# Designing a minibinder for a bacterial lipocalin-like protein

The starting design is a 66-residue minibinder that rests mainly on its second helix against loops and short helices of the target, a bacterial lipocalin-like domain-containing protein. Every structure and outcome here is predicted, and none rests on a binding measurement.

Target sequence: MKNFKIALIALTLAASSPAFAYDSKSAITGTWRMTSLQVTDARGKQTEIPYSGQVIFSQGGTLSVQAMNPDAAAEPTPYTANGYEAYYGPVEVDETKKTFAITVESSLVRNLIGQRMERKFEVDADQLTITPADPQEGWRVTYERL

Starting binder: MSNEEAEEAFKEFLQKLYEKMLEALKKAGASEEEEDEFDRKFPIARMFLVFYFKKFLKKEEEEAEQ

Backbone model:
């Protein structure tokens, strides 16, 4: 870190794709109820946490997320407050890469507002699996279509 | 250096930090249960650190564009 100078002045274009907002035909569109959260520790050991929740990929191009850790003493994560995750915003879906990115417009955890979060997904019939773009975040969520 | 390169370098540093913290716990006589707890919590701490580092990099970009 100390030898790592981030005195960076760079012109970066904020890019948005005009095609993202209207693709309501994606297989990911719909309402999905969480069935499993798997977390992976720093050495690769996997455990399940009995989270509950749902996500909605709307036909209008938004993603709504609700999730709850049932442990009332759950430690916070960047996504949760008091064990609860709630946010929504416009979403871009890339069916070829099997990724989506939400730009958070409203959130229980206020620091998420304005963040663009990319995820990987798989849809297999009535099952949706979501994983982080950065695999070291160590979570994997499955859902069933409602 | 791009923001993507800076982010990846930071993640490499965090992996080294994990290794050194685990070494320090072992030297201090940590039990297997204490090491397991550290292994469970470190990914959460990593998520916070990466989140704030990316937010810092984005803010620096936006200020440079003004």
């Amino acid at each position: 870190m100390k030898n790592f100078k981030i005195a960076l002045i760079a012109l970066t274009l904020a890019a948005s794709s005009p095609a993202f907002a209207y693709d309501s035909k994606s297989a990911i569109t719909g309402t999905w109820r969480m069935t499993s959260l798997q977390v992976t520790d720093a050495r690769g050991k996997q455990t399940e946490i009995p989270y509950s929740g749902q996500v909605i990929f709307s036909q209008g191009g938004t993603l709504s997320v609700q999730a709850m850790n049932p442990d009332a003493a759950a430690e916070p994560t960047p996504y949760t407050a008091n064990g609860y995750e709630a946010y929504y915003g416009p979403v871009e879906v890339d069916e070829t890469k099997k990724t989506f990115a939400i730009t958070v417009e409203s959130s229980l955890v206020r620091n998420l507002i304005g963040q663009r979060m990319e995820r990987k997904f798989e849809v297999d019939a009535d099952q949706l699996t979501i994983t982080p773009a950065d695999p070291q975040e160590g979570w994997r969520v499955t859902y069933e279509r409602l | 250096m791009s923001n993507e390169e800076a982010e990846e370098a930071f993640k490499e540093f965090l992996q080294k930090l994990y290794e050194k913290m685990l070494e320090a716990l072992k030297k201090a006589g940590a039990s297997e249960e204490e090491e397991d707890e550290f292994d469970r919590k470190f990914p959460i701490a990593r998520m916070f650190l990466v989140f704030y580092f990316k937010k810092f990099l984005k803010k620096e970009e936006e200020e440079a564009e003004q």

On the binder's second helix, Asp39 and Pro43 lie against the target's Asp41–Arg43 stretch, while Ile44, Met47 and Phe48 cover target Pro76–Pro78. Phe51 reaches target Leu112, and Arg46 joins the first helix's Lys11 in pairing with target Asp134.

Each candidate is built from and compared with the incumbent, the best design so far. Residues belong to the binder unless marked as the target's.

## Candidate 1

Q: What follows from Ala9 to Glu, Asp39 to Leu, Phe48 to Tyr and Ala64 to Glu? Neither alanine has a lasting target contact. Asp39 forms a salt bridge with target Arg43, and Phe48 covers target Pro76–Pro78.

A: Predicted affinity decreases sharply, and no reliable pose emerges. Leucine may crowd the target loop at position 39, but the substitutions cannot be judged separately.

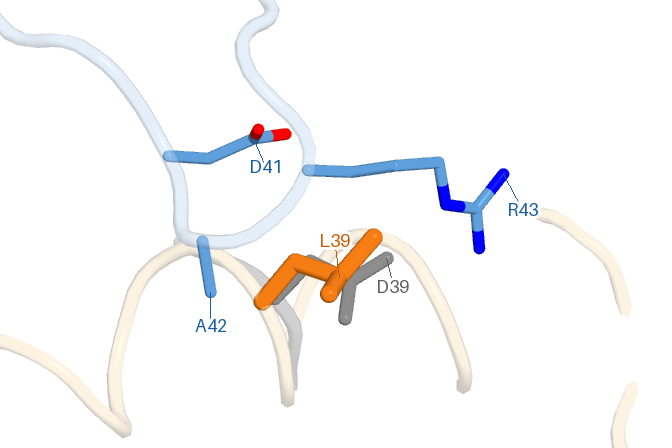
Asp39 to Leu beside target Asp41, Ala42 and Arg43, with the old side chain gray, the new one orange and target residues blue. Throughout, dashed lines are the polar contacts of just the one model drawn; the description keeps to bonds found in a majority of the models.

## Candidate 2

Q: How do Lys11 to Arg, Asp39 to Ala, Phe51 to Asp and Tyr52 to Met fare? Lys11 pairs with target Asp134 and Asp39 with target Arg43. Phe51 lies against target Asn111, Leu112 and Gln115, while Tyr52 grazes target Asn111.

A: This is a poorer predicted binder. Arg11 keeps its salt bridge and Asp51 hydrogen-bonds to target Asn111, but the pose shifts and Arg46 loses its polar bonds. Trading a nonpolar ring for a charge at position 51 is a plausible cause.

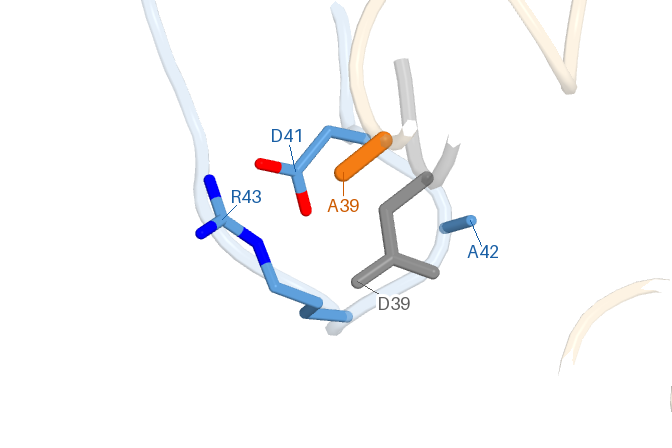
Asp39 to Ala beside target Asp41, Ala42 and Arg43.

## Candidate 3

Q: What about Glu61 to Gln and Glu65 to Arg, where neither glutamate holds a target contact?

A: Predicted affinity is essentially unchanged, and the incumbent stays. The new side chains also stay clear of the target, which probably explains why.

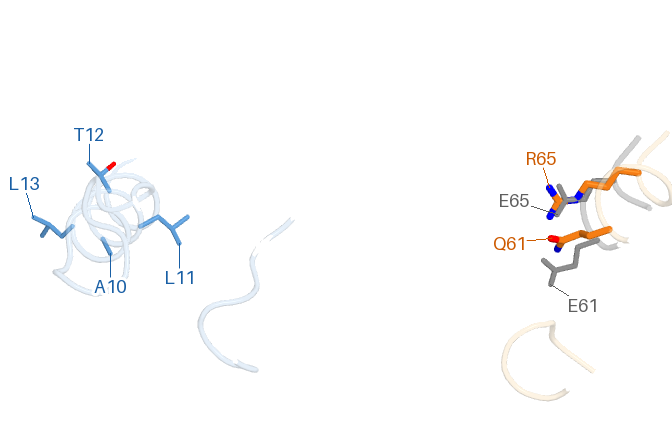
Glu61 to Gln and Glu65 to Arg, drawn with target Ala10, Leu11, Thr12 and Leu13.

## Candidate 4

Q: Glu35 pairs with target Arg43, while Arg46 pairs with target Asp134 and hydrogen-bonds to target Gln136. What do Glu35 to Asp and Arg46 to Tyr do?

A: The predicted effect is negative. The shorter Asp35 loses contact, and neutral Tyr46 offers target Asp134 a hydrogen bond in place of a salt bridge. A new pairing of Arg40 with target Glu75 apparently fails to compensate.

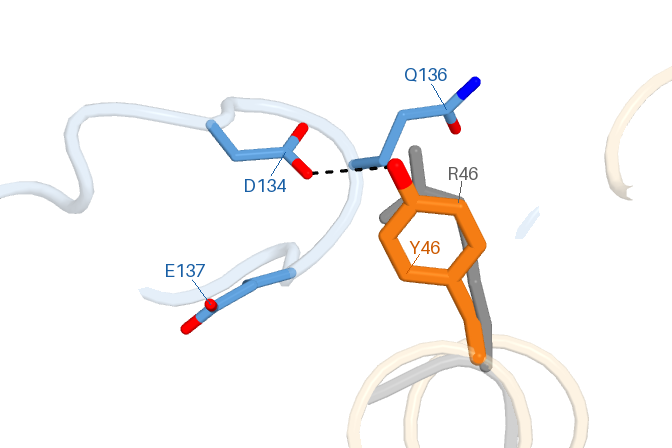
Arg46 to Tyr beside target Asp134, Gln136 and Glu137.

## Candidate 5

Q: What comes of Leu22 to Phe, Pro43 to Val, Phe48 to Tyr and Lys54 to Arg? Leu22 brushes target Arg43, Pro43 meets target Asp41 and Ala42, Phe48 covers target Pro76–Pro78, and Lys54 has no stable partner.

A: Predicted affinity increases, making this the incumbent. Phe22 rests against target Arg43, Val43 additionally reaches target Glu137, and Tyr48 hydrogen-bonds to the backbone of target Pro76 and Thr77. Arg54 makes only glancing contact. Valine may also steady the helix, since proline lacks a backbone NH. Credit cannot be divided, but Tyr48 alone seems unlikely to explain candidate 1.

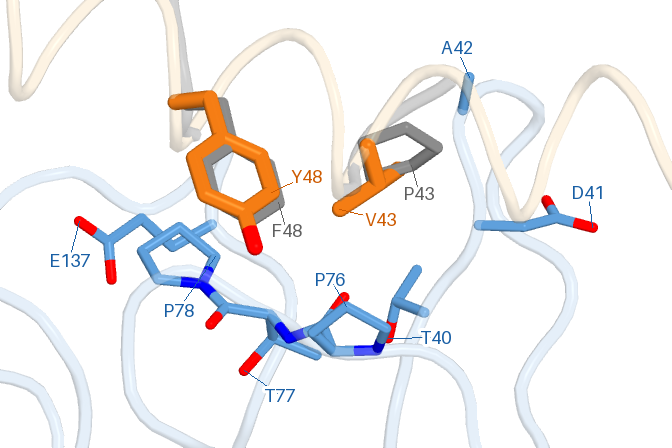
Pro43 to Val and Phe48 to Tyr with target Thr40–Ala42, Pro76–Pro78 and Glu137.

## Candidate 6

Q: How do Gln15 to Leu, Arg40 to Gln, Arg46 to His and Phe51 to Pro compare? Gln15 and Arg40 skim target Gln136 and Asp41, respectively. Arg46 pairs with target Asp134, and Phe51 covers target Pro78, Tyr79 and Leu112.

A: The calculation strongly disfavors them and finds no dependable pose. Proline probably disturbs the binding helix while removing a ring, and the shorter, mostly neutral histidine is a poor substitute for arginine.

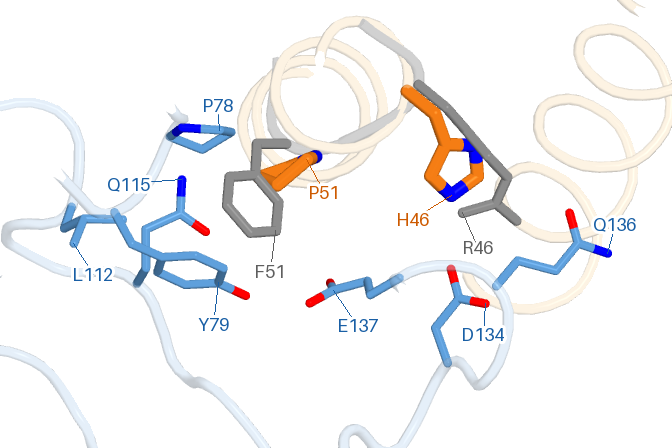
Phe51 to Pro and Arg46 to His, laid onto the incumbent's pose near target Pro78, Tyr79, Leu112, Asp134 and Gln136.

## Candidate 7

Q: What happens with Phe22 to Gln, Tyr48 to Gly, Arg54 to Phe and Lys55 to Ile? In order, the old residues meet target Arg43, Pro76–Pro78, Asp134 and Glu137 (lightly), and Gln115.

A: The candidate is predicted to bind far worse, with its placement uncertain. Glycine is a likely contributor, because it removes both ring and hydroxyl and tends to loosen helices.

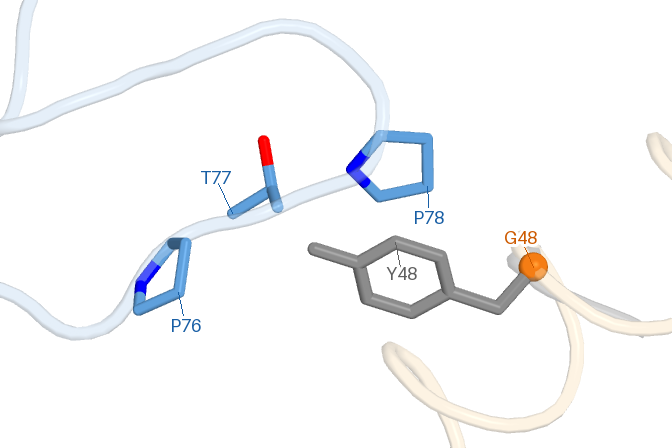
Tyr48 to Gly, laid onto the incumbent's pose at target Pro76, Thr77 and Pro78.

## Candidate 8

Q: Tyr18 rests on target Ala42 and Phe22 on target Arg43. What is the effect of Tyr18 to Arg with Phe22 to Trp?

A: It is predicted to be strongly negative, leaving no trustworthy pose. Arg18 may be repelled by target Arg43, or tryptophan may be too bulky.

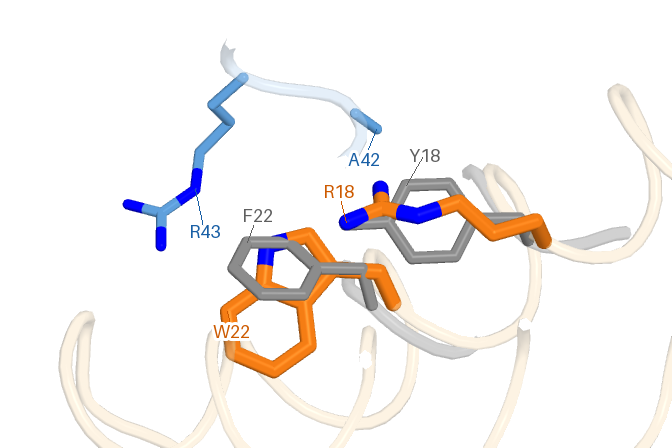
Tyr18 to Arg and Phe22 to Trp near target Ala42 and Arg43.

## Candidate 9

Q: Where do Phe22 to Tyr, Glu35 to Ile, Arg46 to His and Met47 to Trp lead? Phe22 and, faintly, Glu35 touch target Arg43. Arg46 pairs with target Asp134, and Met47 fits against target Pro78, Tyr79 and Glu137.

A: The result is a much poorer predicted binder without a reliable pose. His46 probably forfeits the salt bridge, and rigid tryptophan may not fit where flexible methionine does.

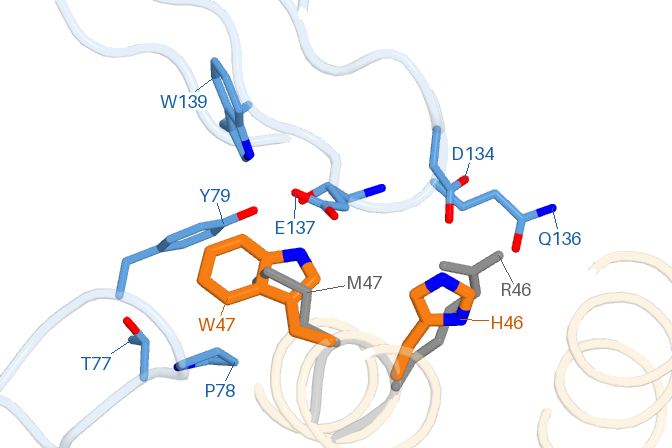
Met47 to Trp and Arg46 to His, laid onto the incumbent's pose near target Pro78, Tyr79, Asp134, Gln136 and Glu137.

## Candidate 10

Q: Neither Phe42 nor Glu65 keeps a target contact. How do Phe42 to Trp and Glu65 to Asn fare?

A: The calculation favors this candidate, which becomes the incumbent. Trp42 just reaches target Ala42, Asn65 remains free, and Phe51 trades target Tyr79 for target Asn111. These small contact changes do not clearly explain the gain.

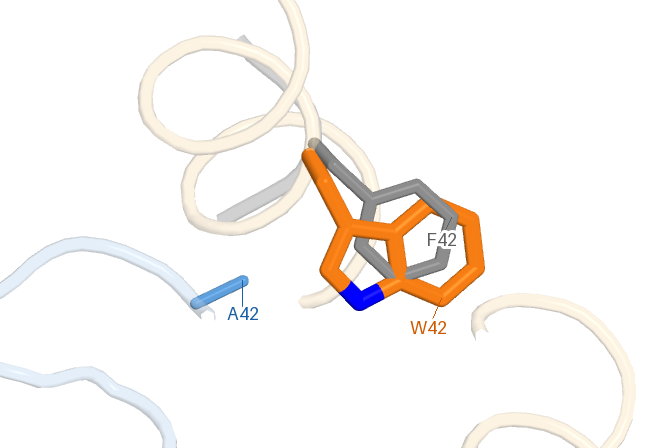
Phe42 to Trp near target Ala42.

## Candidate 11

Q: What results from Glu35 to Leu and Asp39 to Ala? Glu35 grazes target Arg43. Asp39 pairs with that arginine but also sits close to the like-charged target Asp41.

A: The predicted effect is positive, so both substitutions are carried forward. Leu35 makes little contact, while Ala39 keeps the packing and the backbone hydrogen bond to target Ala42. Glu32 now pairs with target Arg43, and Arg40 settles against target Asp41. Relief of repulsion may help, which would suggest that candidate 2, also carrying Ala39, suffers from its other substitutions.

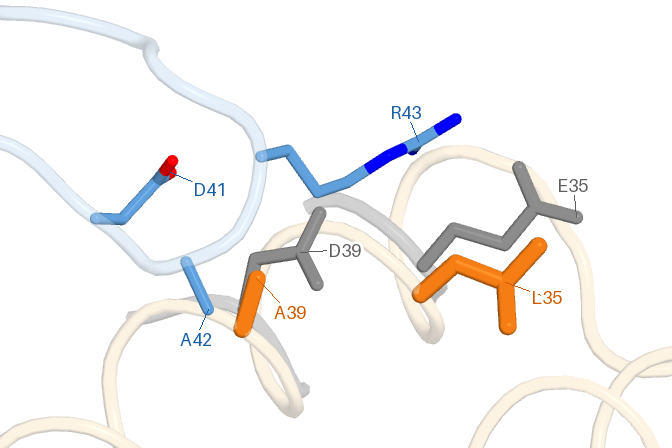
Glu35 to Leu and Asp39 to Ala beside target Asp41, Ala42 and Arg43.

## Candidate 12

Q: What about Tyr18 to Phe, Phe22 to Arg, Lys41 to Arg and Arg54 to Met? In order, the old residues lie on target Ala42, lie on target Arg43, pair with target Glu75 and brush target Gln115.

A: Predicted affinity decreases. Phe18 and Arg41 preserve their predecessors' contacts, and Met54 has none. Arg22 brings positive charge beside target Arg43, whose salt bridges to Glu32 and Asp36 disappear, so repulsion is a likely cause.

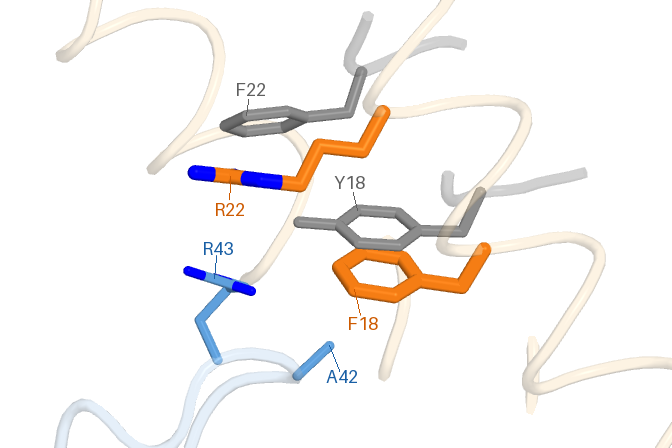
Tyr18 to Phe and Phe22 to Arg beside target Ala42 and Arg43.

## Candidate 13

Q: How do Gln15 to Arg, Glu32 to Asp, Tyr48 to Leu and Lys55 to Arg perform? Gln15 skims target Gln136, and Glu32 pairs with target Arg43. Tyr48 and Lys55 hydrogen-bond to the backbone at target Thr77 and Asn111, respectively.

A: This candidate is predicted to bind worse. Asp32 and Arg55 retain those bonds, and Arg15 has no partner. Leu48 meets only target Pro78, so losing tyrosine's hydroxyl and broad ring is the likeliest cost.

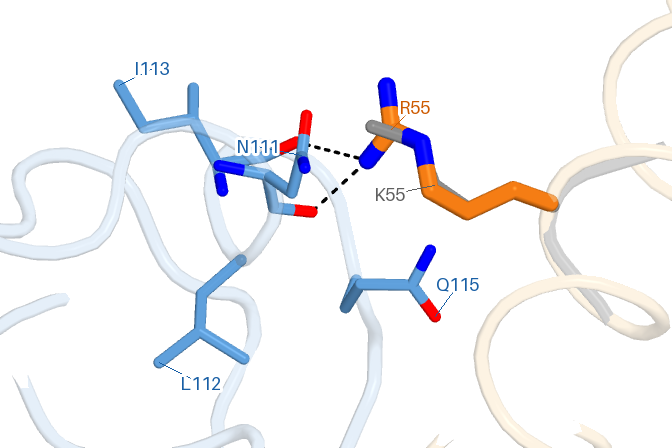
Lys55 to Arg near target Asn111, Leu112, Ile113 and Gln115, with the incumbent laid onto the new pose.

## Candidate 14

Q: Tyr18 touches target Ala42, and Met47 touches target Pro78, Tyr79 and Glu137. What do Tyr18 to Glu and Met47 to Phe bring?

A: The calculation disfavors the pair. Glu18 makes only faint contact. Phe47 keeps methionine's partners, but Tyr48 no longer packs against target Thr77, and Phe51 leaves target Pro78 and Tyr79. The new ring may be displacing its neighbors.

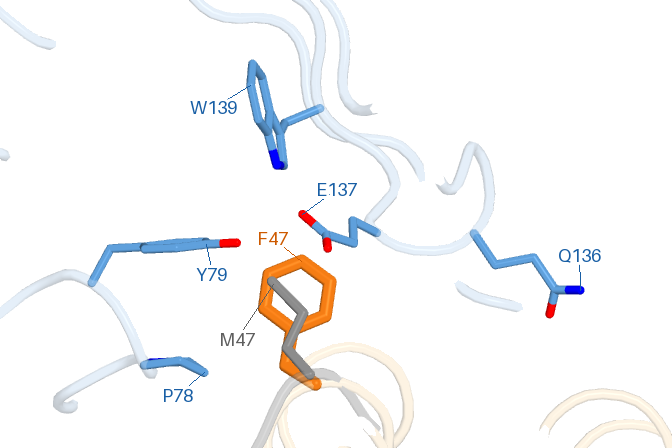
Met47 to Phe among target Pro78, Tyr79, Gln136, Glu137 and Trp139.

## Candidate 15

Q: What follows from Ala39 to Met and Lys55 to His? Ala39 nestles against target Asp41–Arg43, while Lys55 bonds to the backbone of target Asn111 and lies along target Gln115.

A: Predicted affinity decreases steeply. His55 loses contact. Met39 keeps alanine's partners, but Glu32 and Asp36 lose target Arg43, and Arg40 leaves target Asp41. As with leucine in candidate 1, bulk at position 39 may disturb the loop.

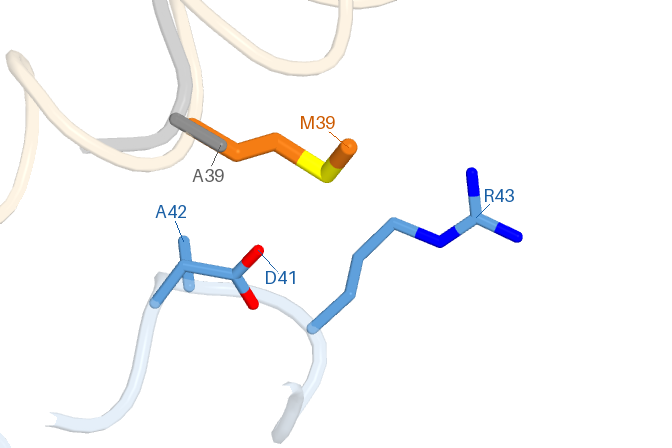
Ala39 to Met beside target Asp41, Ala42 and Arg43.

## Candidate 16

Q: How do Leu35 to Phe, Arg40 to Tyr, Lys55 to Glu and Lys58 to Arg fare? Leu35 grazes target Arg43, and Arg40 rests on target Asp41. The lysines hydrogen-bond to the backbone at target Asn111 and Gly114, respectively.

A: They yield a poorer predicted binder. Phe35 gains packing against target Arg43, but Tyr40 makes only light contact, Ile44 leaves target Thr77, and both backbone bonds vanish. Glutamate cannot donate a hydrogen bond as lysine does, which probably contributes.

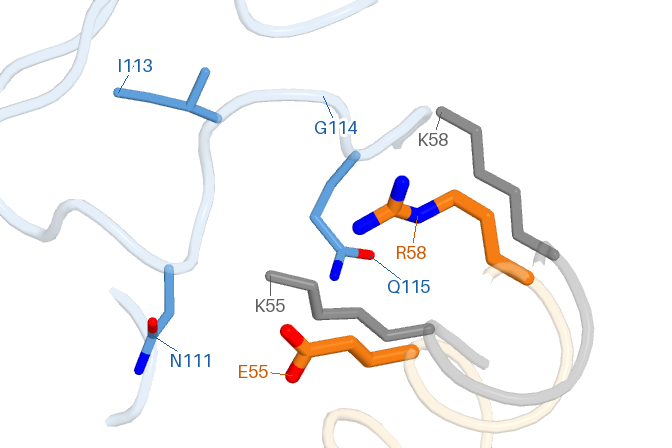
Lys55 to Glu and Lys58 to Arg near target Asn111, Ile113, Gly114 and Gln115.

## What the predictions favor

Candidate 11 is the best design overall, with a confidently modelled interface and much higher predicted affinity than the start. It carries Leu22 to Phe, Glu35 to Leu, Asp39 to Ala, Phe42 to Trp, Pro43 to Val, Phe48 to Tyr, Lys54 to Arg and Glu65 to Asn.

Final binder: MSNEEAEEAFKEFLQKLYEKMFEALKKAGASEEELDEFARKWVIARMYLVFYFRKFLKKEEEEANQ

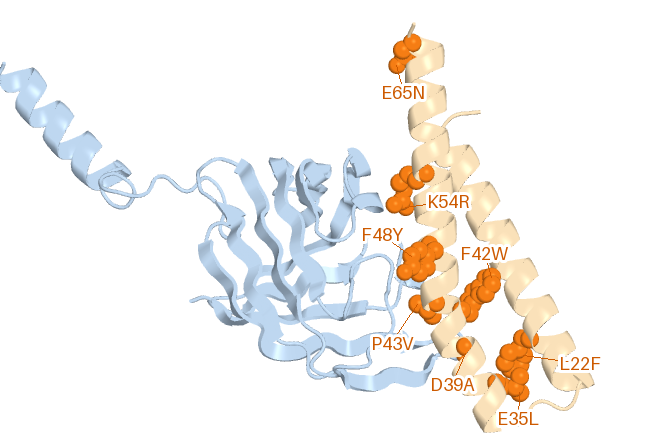
The final complex, with the target pale blue, the binder pale orange and side chains that differ from the start as orange spheres.

Because substitutions come in groups, the preferences at single positions are inferences. Around target Asp41–Arg43, the predictions favor small, neutral Ala39 beside Val43, aromatic Tyr18 and Phe22, and acidic residues at 32 and 36. Across target Pro76–Tyr79, they favor nonpolar Ile44, flexible Met47, Tyr48 with its hydrogen bond, and the ring of Phe51.

Positive side chains complete the modelled interface: Lys11 and Arg46 meet target Asp134, Lys41 meets target Glu75, and Lys55 and Lys58 bond to the target backbone.

The predictions argue against bulk at 39 or 47, charge at 18, positive charge at 22, losing the rings at 48 or 51, giving up the positive charge at 46 or 55, and placing proline or glycine in the binding helix.